Researcher: The target is a PAS domain-containing protein from Planctomycetia.

Target sequence: MTESLLLDPDDVLATAPEAFRRVWRSGLDQPGFALLRLARKVNSRELRHAMVEMVTAFPVAFVPERFGRFDQQVSSKFHRDGAPPASLLVLGYEPTRVRSRFWIADATAAAVRAGVALIEYLAAHNPMFPAGEAELAPFITEVRLPHGESFIVVVNNSQLPFDPGTGNPLGVLHKAVIESPDPTGRRVINSVGFTPHKEGVSGLPPAELERFLARDDLD

Starting minibinder: MTKTLTFKGVDEDDIDENNPFDVDLEDYIDDDDLDDLEELEDVYESDETGIKIQYWMDERGDLVVEYRV

Co-folded model of the target and the binder:
Amino acid sequence: MTESLLLDPDDVLATAPEAFRRVWRSGLDQPGFALLRLARKVNSRELRHAMVEMVTAFPVAFVPERFGRFDQQVSSKFHRDGAPPASLLVLGYEPTRVRSRFWIADATAAAVRAGVALIEYLAAHNPMFPAGEAELAPFITEVRLPHGESFIVVVNNSQLPFDPGTGNPLGVLHKAVIESPDPTGRRVINSVGFTPHKEGVSGLPPAELERFLARDDLD
Amino acid sequence: MTKTLTFKGVDEDDIDENNPFDVDLEDYIDDDDLDDLEELEDVYESDETGIKIQYWMDERGDLVVEYRV
């Protein structure tokens, strides 16, 4: 089980290098995700600032391509969020009474063990169905979420094959299960999708980032 | 190039692993996206290996379909 990291929202540089190494992996010896606990209580805007500031401190330049802030109380299947093939997903969770569980599936590692490209593996073993999830079982890790606290989960959301010569970022899938939805409460997730900044790849305009950082409303 | 369509309100128990398009997906998508749905259906008919299309049920409970044209 991969231990969580402690993120000081007033000093993200202290943790950003290790978060990056775990998440933006090019080898299967890193988990492809990280759970970050906050060193102090934060409000929603502080949480969103810490999410973005941490990524800004990474040694690879990223641009945001997707923002979200929503009440999420529906269980999912293993998936990646829709994104470019090289994709970093940052999920900032606000405190909630809604209990949930979260898993990571290393489908890239599963494809490598099977000797096929990741896309071919997922076509044959789609984990939204029980048989596909069962195939992934040896590669599934539960992420133990700190109930009632703010936290951040950072996920390599890429869908690229393992290729030792190119150093592709190697993604994982994620799944959340909501134990008991609470229509009188909320389970707020702040979501940012990032992709590497490359020639010809523009992120969303700075105004979209400013709106995400300042908003109070939900999607 | 990769395109994405999102279908809202699909019951995951109605999706057939062997033929996800048995569900009338046009019922779950905005009329403005029907041309893209037609394109997706054409890709499905031509995709012999199944590698041009990937679909999931995401954390919002939506069916998300990525496809390559």

All structures and binding outcomes here are computed predictions, not measurements.

With the starting design as the reference, would the E59P/L63E candidate be predicted to bind better or worse?

Modeller: Far worse. In the reference, the binder's loop residue Glu59 lies against target Gln72 and His79, with a backbone hydrogen bond to Gln72, while binder Leu63, on strand 3, has no lasting contact. The candidate cannot be placed reliably on the target. Proline may distort the loop, or the new charge may unsettle the strand, but the two effects cannot be separated.

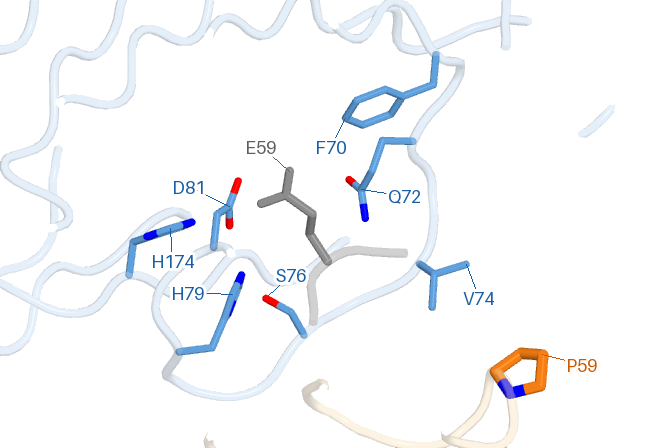
E59P overlaid on the reference pose near target Gln72, His79 and Asp81, with the old side chain gray, the new one orange and target residues blue. Throughout, dashed lines are the polar contacts of just the one model drawn; some don't hold up in repeat predictions, and the text doesn't count them.

Researcher: Gain, loss or no change in predicted binding from E12R/E17N?

Modeller: A large loss. Both are binder loop positions: Glu12 forms a salt bridge with target Lys77, and Glu17 rests on target Phe129. Arginine would put a positive charge beside that lysine, and asparagine would shorten the reach toward the ring. Either could matter, and no dependable pose emerges to tell us which.

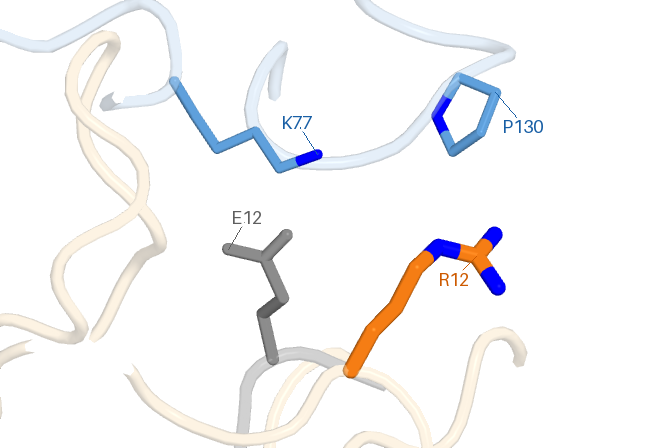
E12R superimposed on the reference pose, with target Lys77 and Pro130.

Researcher: Tell me plainly whether R60V is expected to help or harm binding.

Modeller: It harms it badly, leaving the binder's placement uncertain. Binder Arg60 sits in a loop against target Phe70, close to the like charge of target Arg66. Removing that repulsion might look useful, but I infer that the long side chain contributes packing, or that a branched valine suits this loop poorly.

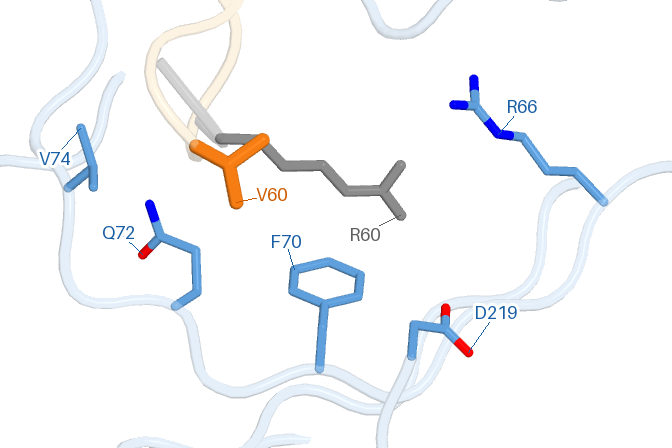
R60V overlaid on the reference pose, near target Arg66 and Phe70.

Researcher: True or false: compared with the reference, I15V/E17M changes modelled binding very little.

Modeller: False; it deteriorates sharply. The binder's loop residues Ile15 and Glu17 both lean on target Phe129, and the candidate has no convincing bound arrangement. Valine trims a carbon and methionine removes a charge. Both are plausible neighbours for an aromatic ring, so the contacts alone don't explain the loss.

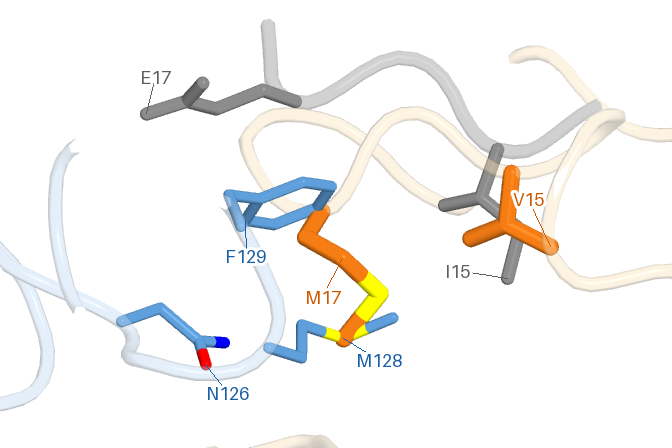
I15V/E17M laid over the reference pose, with target Asn126, Met128 and Phe129.

Researcher: I need a binder predicted to be at least as good as the reference. Does E17M/I51F clear that bar?

Modeller: No, it falls far short, with no trustworthy pose. Binder Ile51, in a loop, meets Ile119 and Glu120 on a target helix, where phenylalanine may be too bulky. But binder Glu17 is replaced again, so I cannot single out the phenylalanine.

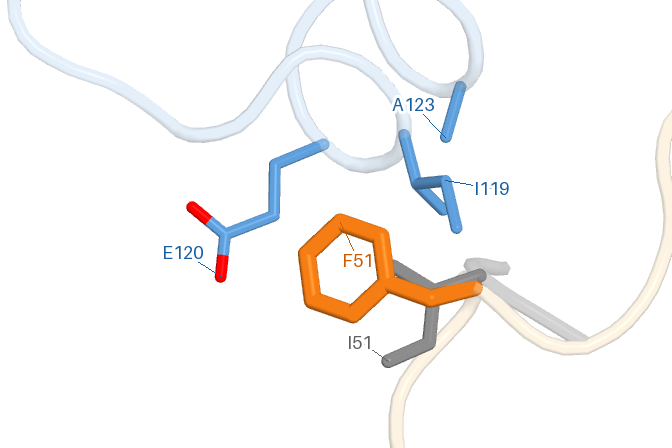
I51F superimposed on the reference pose, beside target Ile119, Glu120 and Ala123.

Researcher: Would E59K/E66F be expected to bind better or worse than the reference?

Modeller: Much worse. Lysine at binder position 59 could in principle relieve repulsion from target Asp81, but replacing Glu66 on the binder's strand 3 removes the acid that pairs with target Arg80. Losing that salt bridge is one possible cause, although the complex is too uncertain to show what either new side chain does.

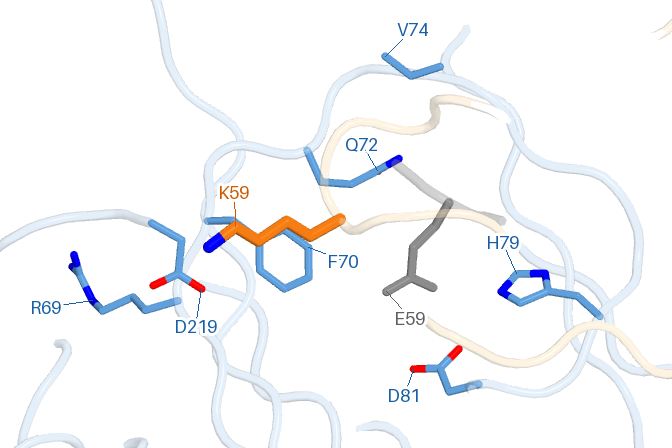
E59K overlaid on the reference pose, near target Gln72, His79 and Asp81.

Researcher: Is the prediction a gain, a loss or no change for E59D?

Modeller: Essentially no change. The binder's shorter Asp59 keeps the backbone hydrogen bond and packing with target Gln72, and it hydrogen-bonds to target His79 where glutamate rested against it. Its charge remains near target Asp81. Either acid seems to fit, and the starting design stays the reference.

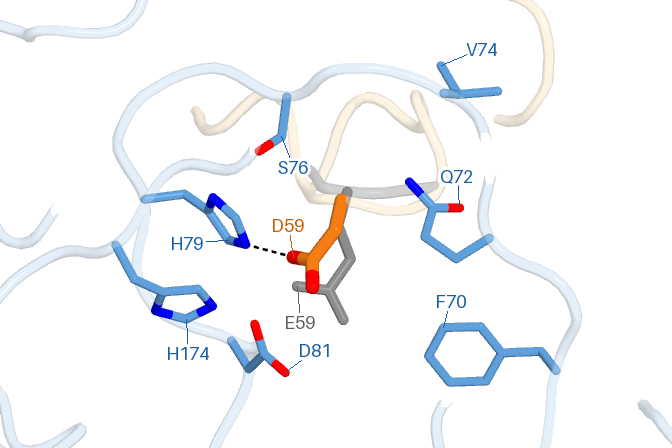
E59D among target Gln72, His79, Asp81 and His174.

Researcher: Plainly, does I51V/R68E help or harm predicted binding?

Modeller: Neither, really. Binder Val51 still reaches target Ile119 and Glu120, so a slightly smaller aliphatic group appears sufficient. On strand 3, binder Arg68 only grazes Ile119, and glutamate there finds no steady partner. The hydrogen bond from binder Gln54 to target Gln159 also disappears. Neither replacement is kept.

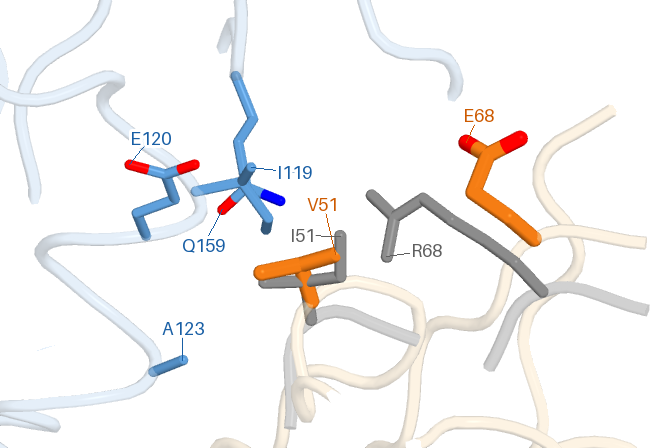
I51V/R68E with target Ile119, Glu120, Ala123 and Gln159.

Researcher: True or false: Q54Y makes very little difference to computed binding.

Modeller: False; it improves. On the binder's strand 2, Gln54 offers a hydrogen bond to target Gln159, whereas Tyr54 spreads across target Leu122, Ala123, Asn126 and Gln159. The ring probably covers this partly nonpolar patch at the end of the helix more effectively.

The pose also shifts. Binder Glu59 gains a salt bridge to target Arg66, contact with Asp81 and a hydrogen bond to the Gly82 backbone. Binder Ile51, Met57 and Asp58 lose their packing against target Ile119, Met128 and His79, respectively. This candidate becomes the reference.

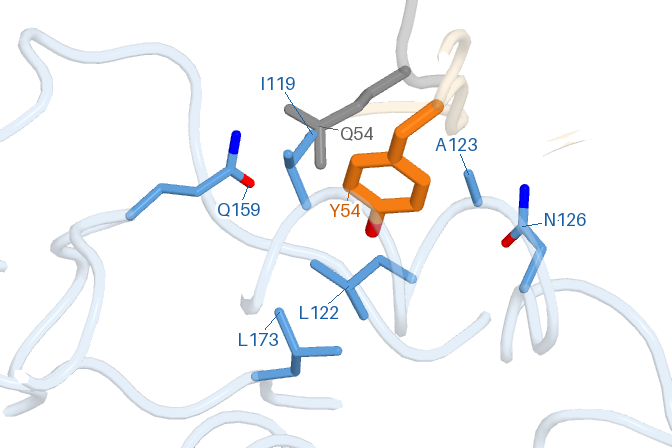
Q54Y with target Leu122, Ala123, Asn126 and Gln159.

Researcher: Does adding I15V/W56Y give a candidate expected to at least match that reference?

Modeller: Yes, and it surpasses it. On strand 2, binder Tyr56 lies against target His79 and Arg80 as tryptophan does, but hydrogen-bonds to the Arg80 side chain instead of its backbone. Binder position 15 only brushes target Met128 and Phe129 with either residue. The salt bridge to target Arg66 passes from binder Glu59 to Asp58, while Glu59 trades its Asp81 packing and Gly82 bond for contact with target Phe70 and a backbone bond to Gln72.

The rearrangement may suit this polar surface, though neither replacement is tested alone. Both enter the reference.

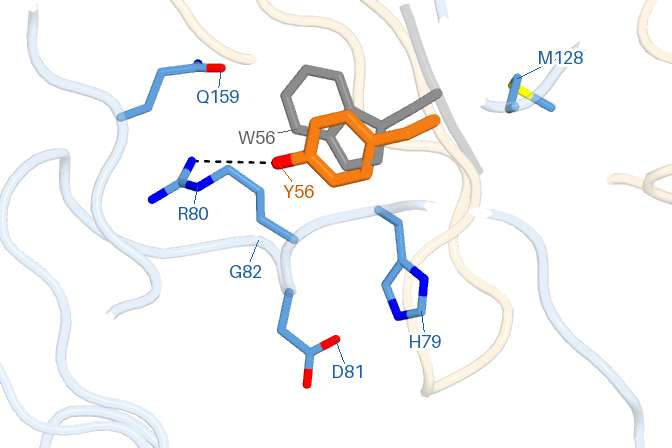
W56Y beside target His79, Arg80, Asp81 and Gly82.

Researcher: Would the E17K candidate bind better or worse, according to the predictions?

Modeller: Far worse, and it has no reliable placement. This isolates binder Glu17, the loop residue against target Phe129. Lysine also has a long aliphatic stem, so I suspect the acid itself matters, perhaps for loop shape or electrostatics. Contact with the ring doesn't account for that preference.

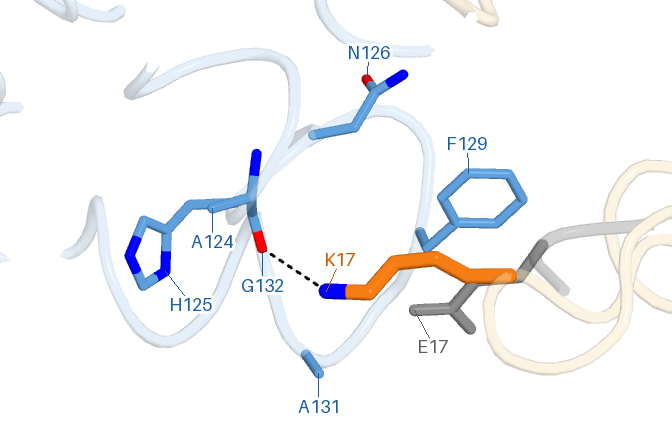
E17K near target His125, Asn126 and Phe129.

Researcher: Gain, loss or no change in modelled binding from P20I/E59D?

Modeller: A gain. Binder loop position 20 has no persistent target contact as proline or isoleucine. Binder Asp59 retains the backbone hydrogen bonds with target Gln72, His79 and Asp81, and the further bond to His79. It gives up target Phe70, but settles against Asp81 and adds a hydrogen bond to His174.

The shorter acid may fit the shifted pose more closely. Still, E59D alone is neutral in the starting design, and Ile20 could act through loop shape, so the credit belongs to the pair. Both are carried forward into the reference.

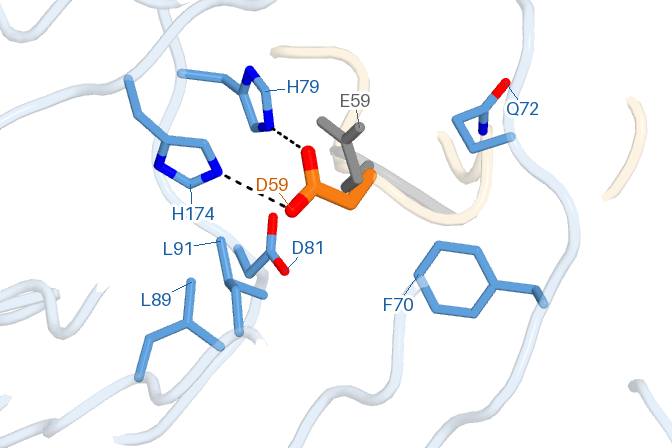
E59D with target Phe70, Gln72, His79, Asp81 and His174.

Researcher: Tell me whether M57Q is predicted to help or harm.

Modeller: It harms greatly, and no credible pose remains. In the reference, Met57 on the binder's strand 2 only skims target His79 and Met128, which hardly explains such a loss. Its nonpolar side chain may support the binder's fold in a way glutamine cannot.

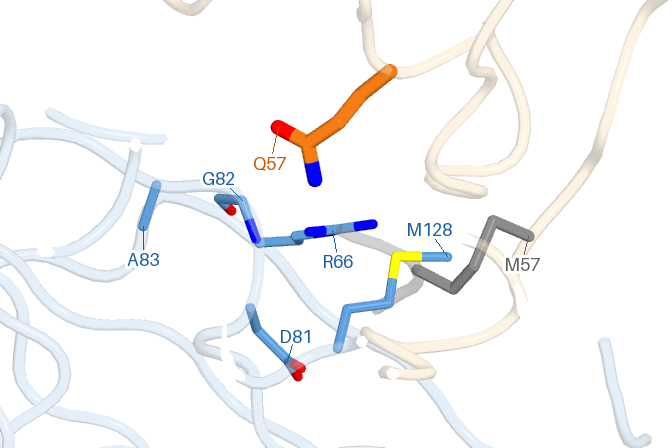
M57Q laid over the reference pose, near target Asp81, Gly82 and Met128.

Researcher: True or false: D16I/Y54F leaves expected binding nearly unchanged.

Modeller: False; it drops steeply, with the bound arrangement unresolved. Binder Asp16 is a loop residue in light contact with target Phe129, and isoleucine removes its charge. Phenylalanine at binder position 54 keeps the ring that meets target Leu122, Ala123, Asn126 and Gln159, but lacks the hydroxyl. The altered loop, the missing hydroxyl or both could be responsible.

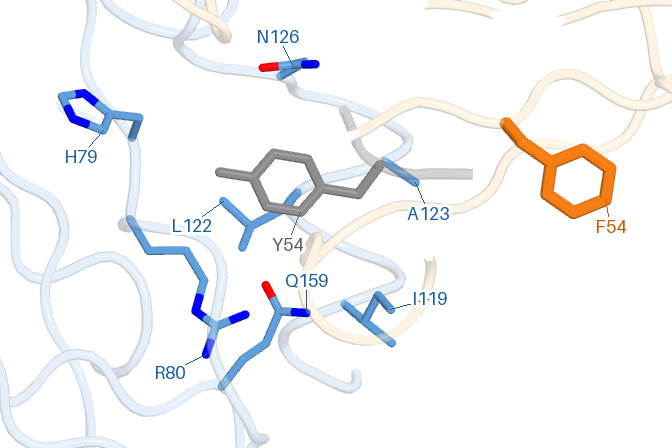
Y54F overlaid on the reference pose, with target Leu122, Ala123, Asn126 and Gln159.

Researcher: If predicted binding must be at least as good as the reference's, does E17F qualify?

Modeller: No, it misses by a wide margin. One might imagine binder Phe17 stacking on target Phe129, where Glu17 rests, but it makes no stable target contact. The pose moves, breaking the salt bridge from binder Glu12 to target Lys77 and separating binder Val15 from target Met128 and binder Tyr55 from Phe129. As with lysine, this suggests that glutamate helps hold the surrounding region in place.

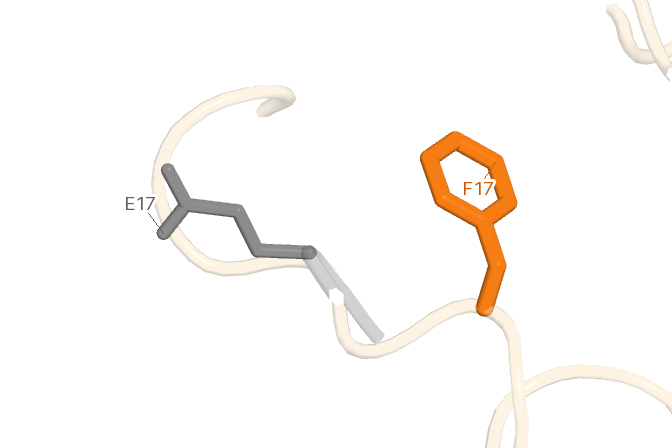
E17F with the reference binder laid onto the new pose, and no target residue near enough to draw.

Researcher: Would Y54W be modelled as binding better or worse than the reference?

Modeller: Neither; about the same. Binder Trp54 keeps target Leu122 and Gln159, exchanging Ala123 and Asn126 for Arg80 and Leu173, while binder Arg68 loses its packing against target Glu120. The gains and losses appear to balance, suggesting room for either large aromatic with a polar group. Tyr54 stays.

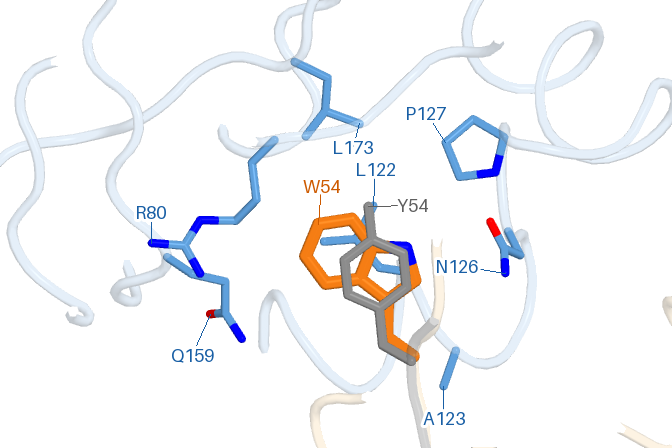
Y54W among target Arg80, Leu122, Gln159 and Leu173.

Researcher: Does D58R bring a predicted gain, a loss or no change?

Modeller: A heavy loss. Asp58, on the binder's strand 2, pairs with target Arg66 despite lying close to target Asp81. Arginine touches target His79 and Asp81, but faces Arg66 with a like charge. Neighbouring binder Asp59 also loses a hydrogen bond to His79 and its backbone bonds to target Gln72 and Asp81. The charge reversal probably costs both the salt bridge and the fit of the adjoining loop.

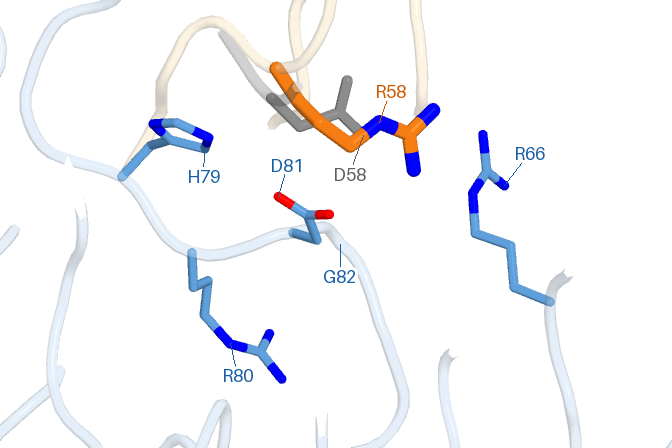
D58R with target Arg66, His79 and Asp81.

Researcher: Put plainly, does Y56N help or harm computed binding?

Modeller: It harms it severely. Binder Tyr56 covers target His79, Arg80 and Gly82, while asparagine reaches only His79, and binder Val15 comes away from target Met128. A new hydrogen bond from binder Thr4 to Arg80 and packing of binder Glu66 against target Gln159 do not compensate. Since tryptophan and tyrosine both span His79 and Arg80, this target loop seems to need a broad ring.

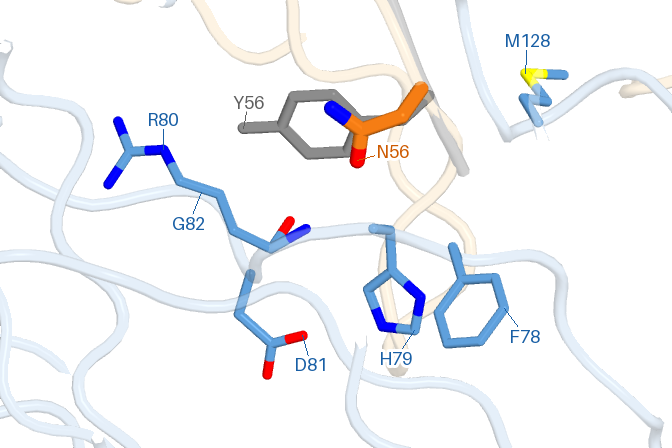
Y56N near target His79, Arg80, Gly82 and Met128.

Researcher: Which design comes out best overall?

Modeller: The one carrying I15V/P20I/Q54Y/W56Y/E59D. It is predicted to bind far better than the starting design, and its interface is modelled with confidence.

Final sequence: MTKTLTFKGVDEDDVDENNIFDVDLEDYIDDDDLDDLEELEDVYESDETGIKIYYYMDDRGDLVVEYRV

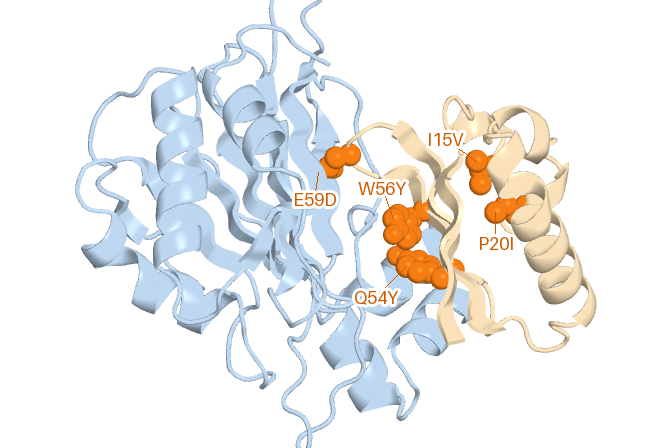
The whole final complex, with the target pale blue, the binder pale orange and side chains that differ from the start as orange spheres.

Researcher: What does this target want from a binder?

Modeller: The predictions favor an aromatic stretch on binder strand 2, followed by acids. Position 54 suits tyrosine or tryptophan against target Leu122 and Gln159. Binder Tyr55, never varied, lies on target Met128 and Phe129, and binder Tyr56 covers target His79, Arg80 and Gly82. Binder Asp58 pairs with target Arg66, and binder Asp59 hydrogen-bonds with target Gln72, His79, Asp81 and His174.

Around that centre, they favor keeping binder Glu17, Met57 and Arg60, where single replacements are very costly. The salt bridges from binder Glu12 to target Lys77 and from binder Glu66 to target Arg80 also look worth preserving, though that evidence comes from paired replacements. Binder position 51 appears to accept isoleucine or valine.

They argue against a positive charge at binder position 17 or 58, a small polar residue at 56, glutamine at 57 and valine at 60. Nor do they reward every added ring: tyrosine at 54 improves predicted binding, whereas phenylalanine at 17 greatly weakens it.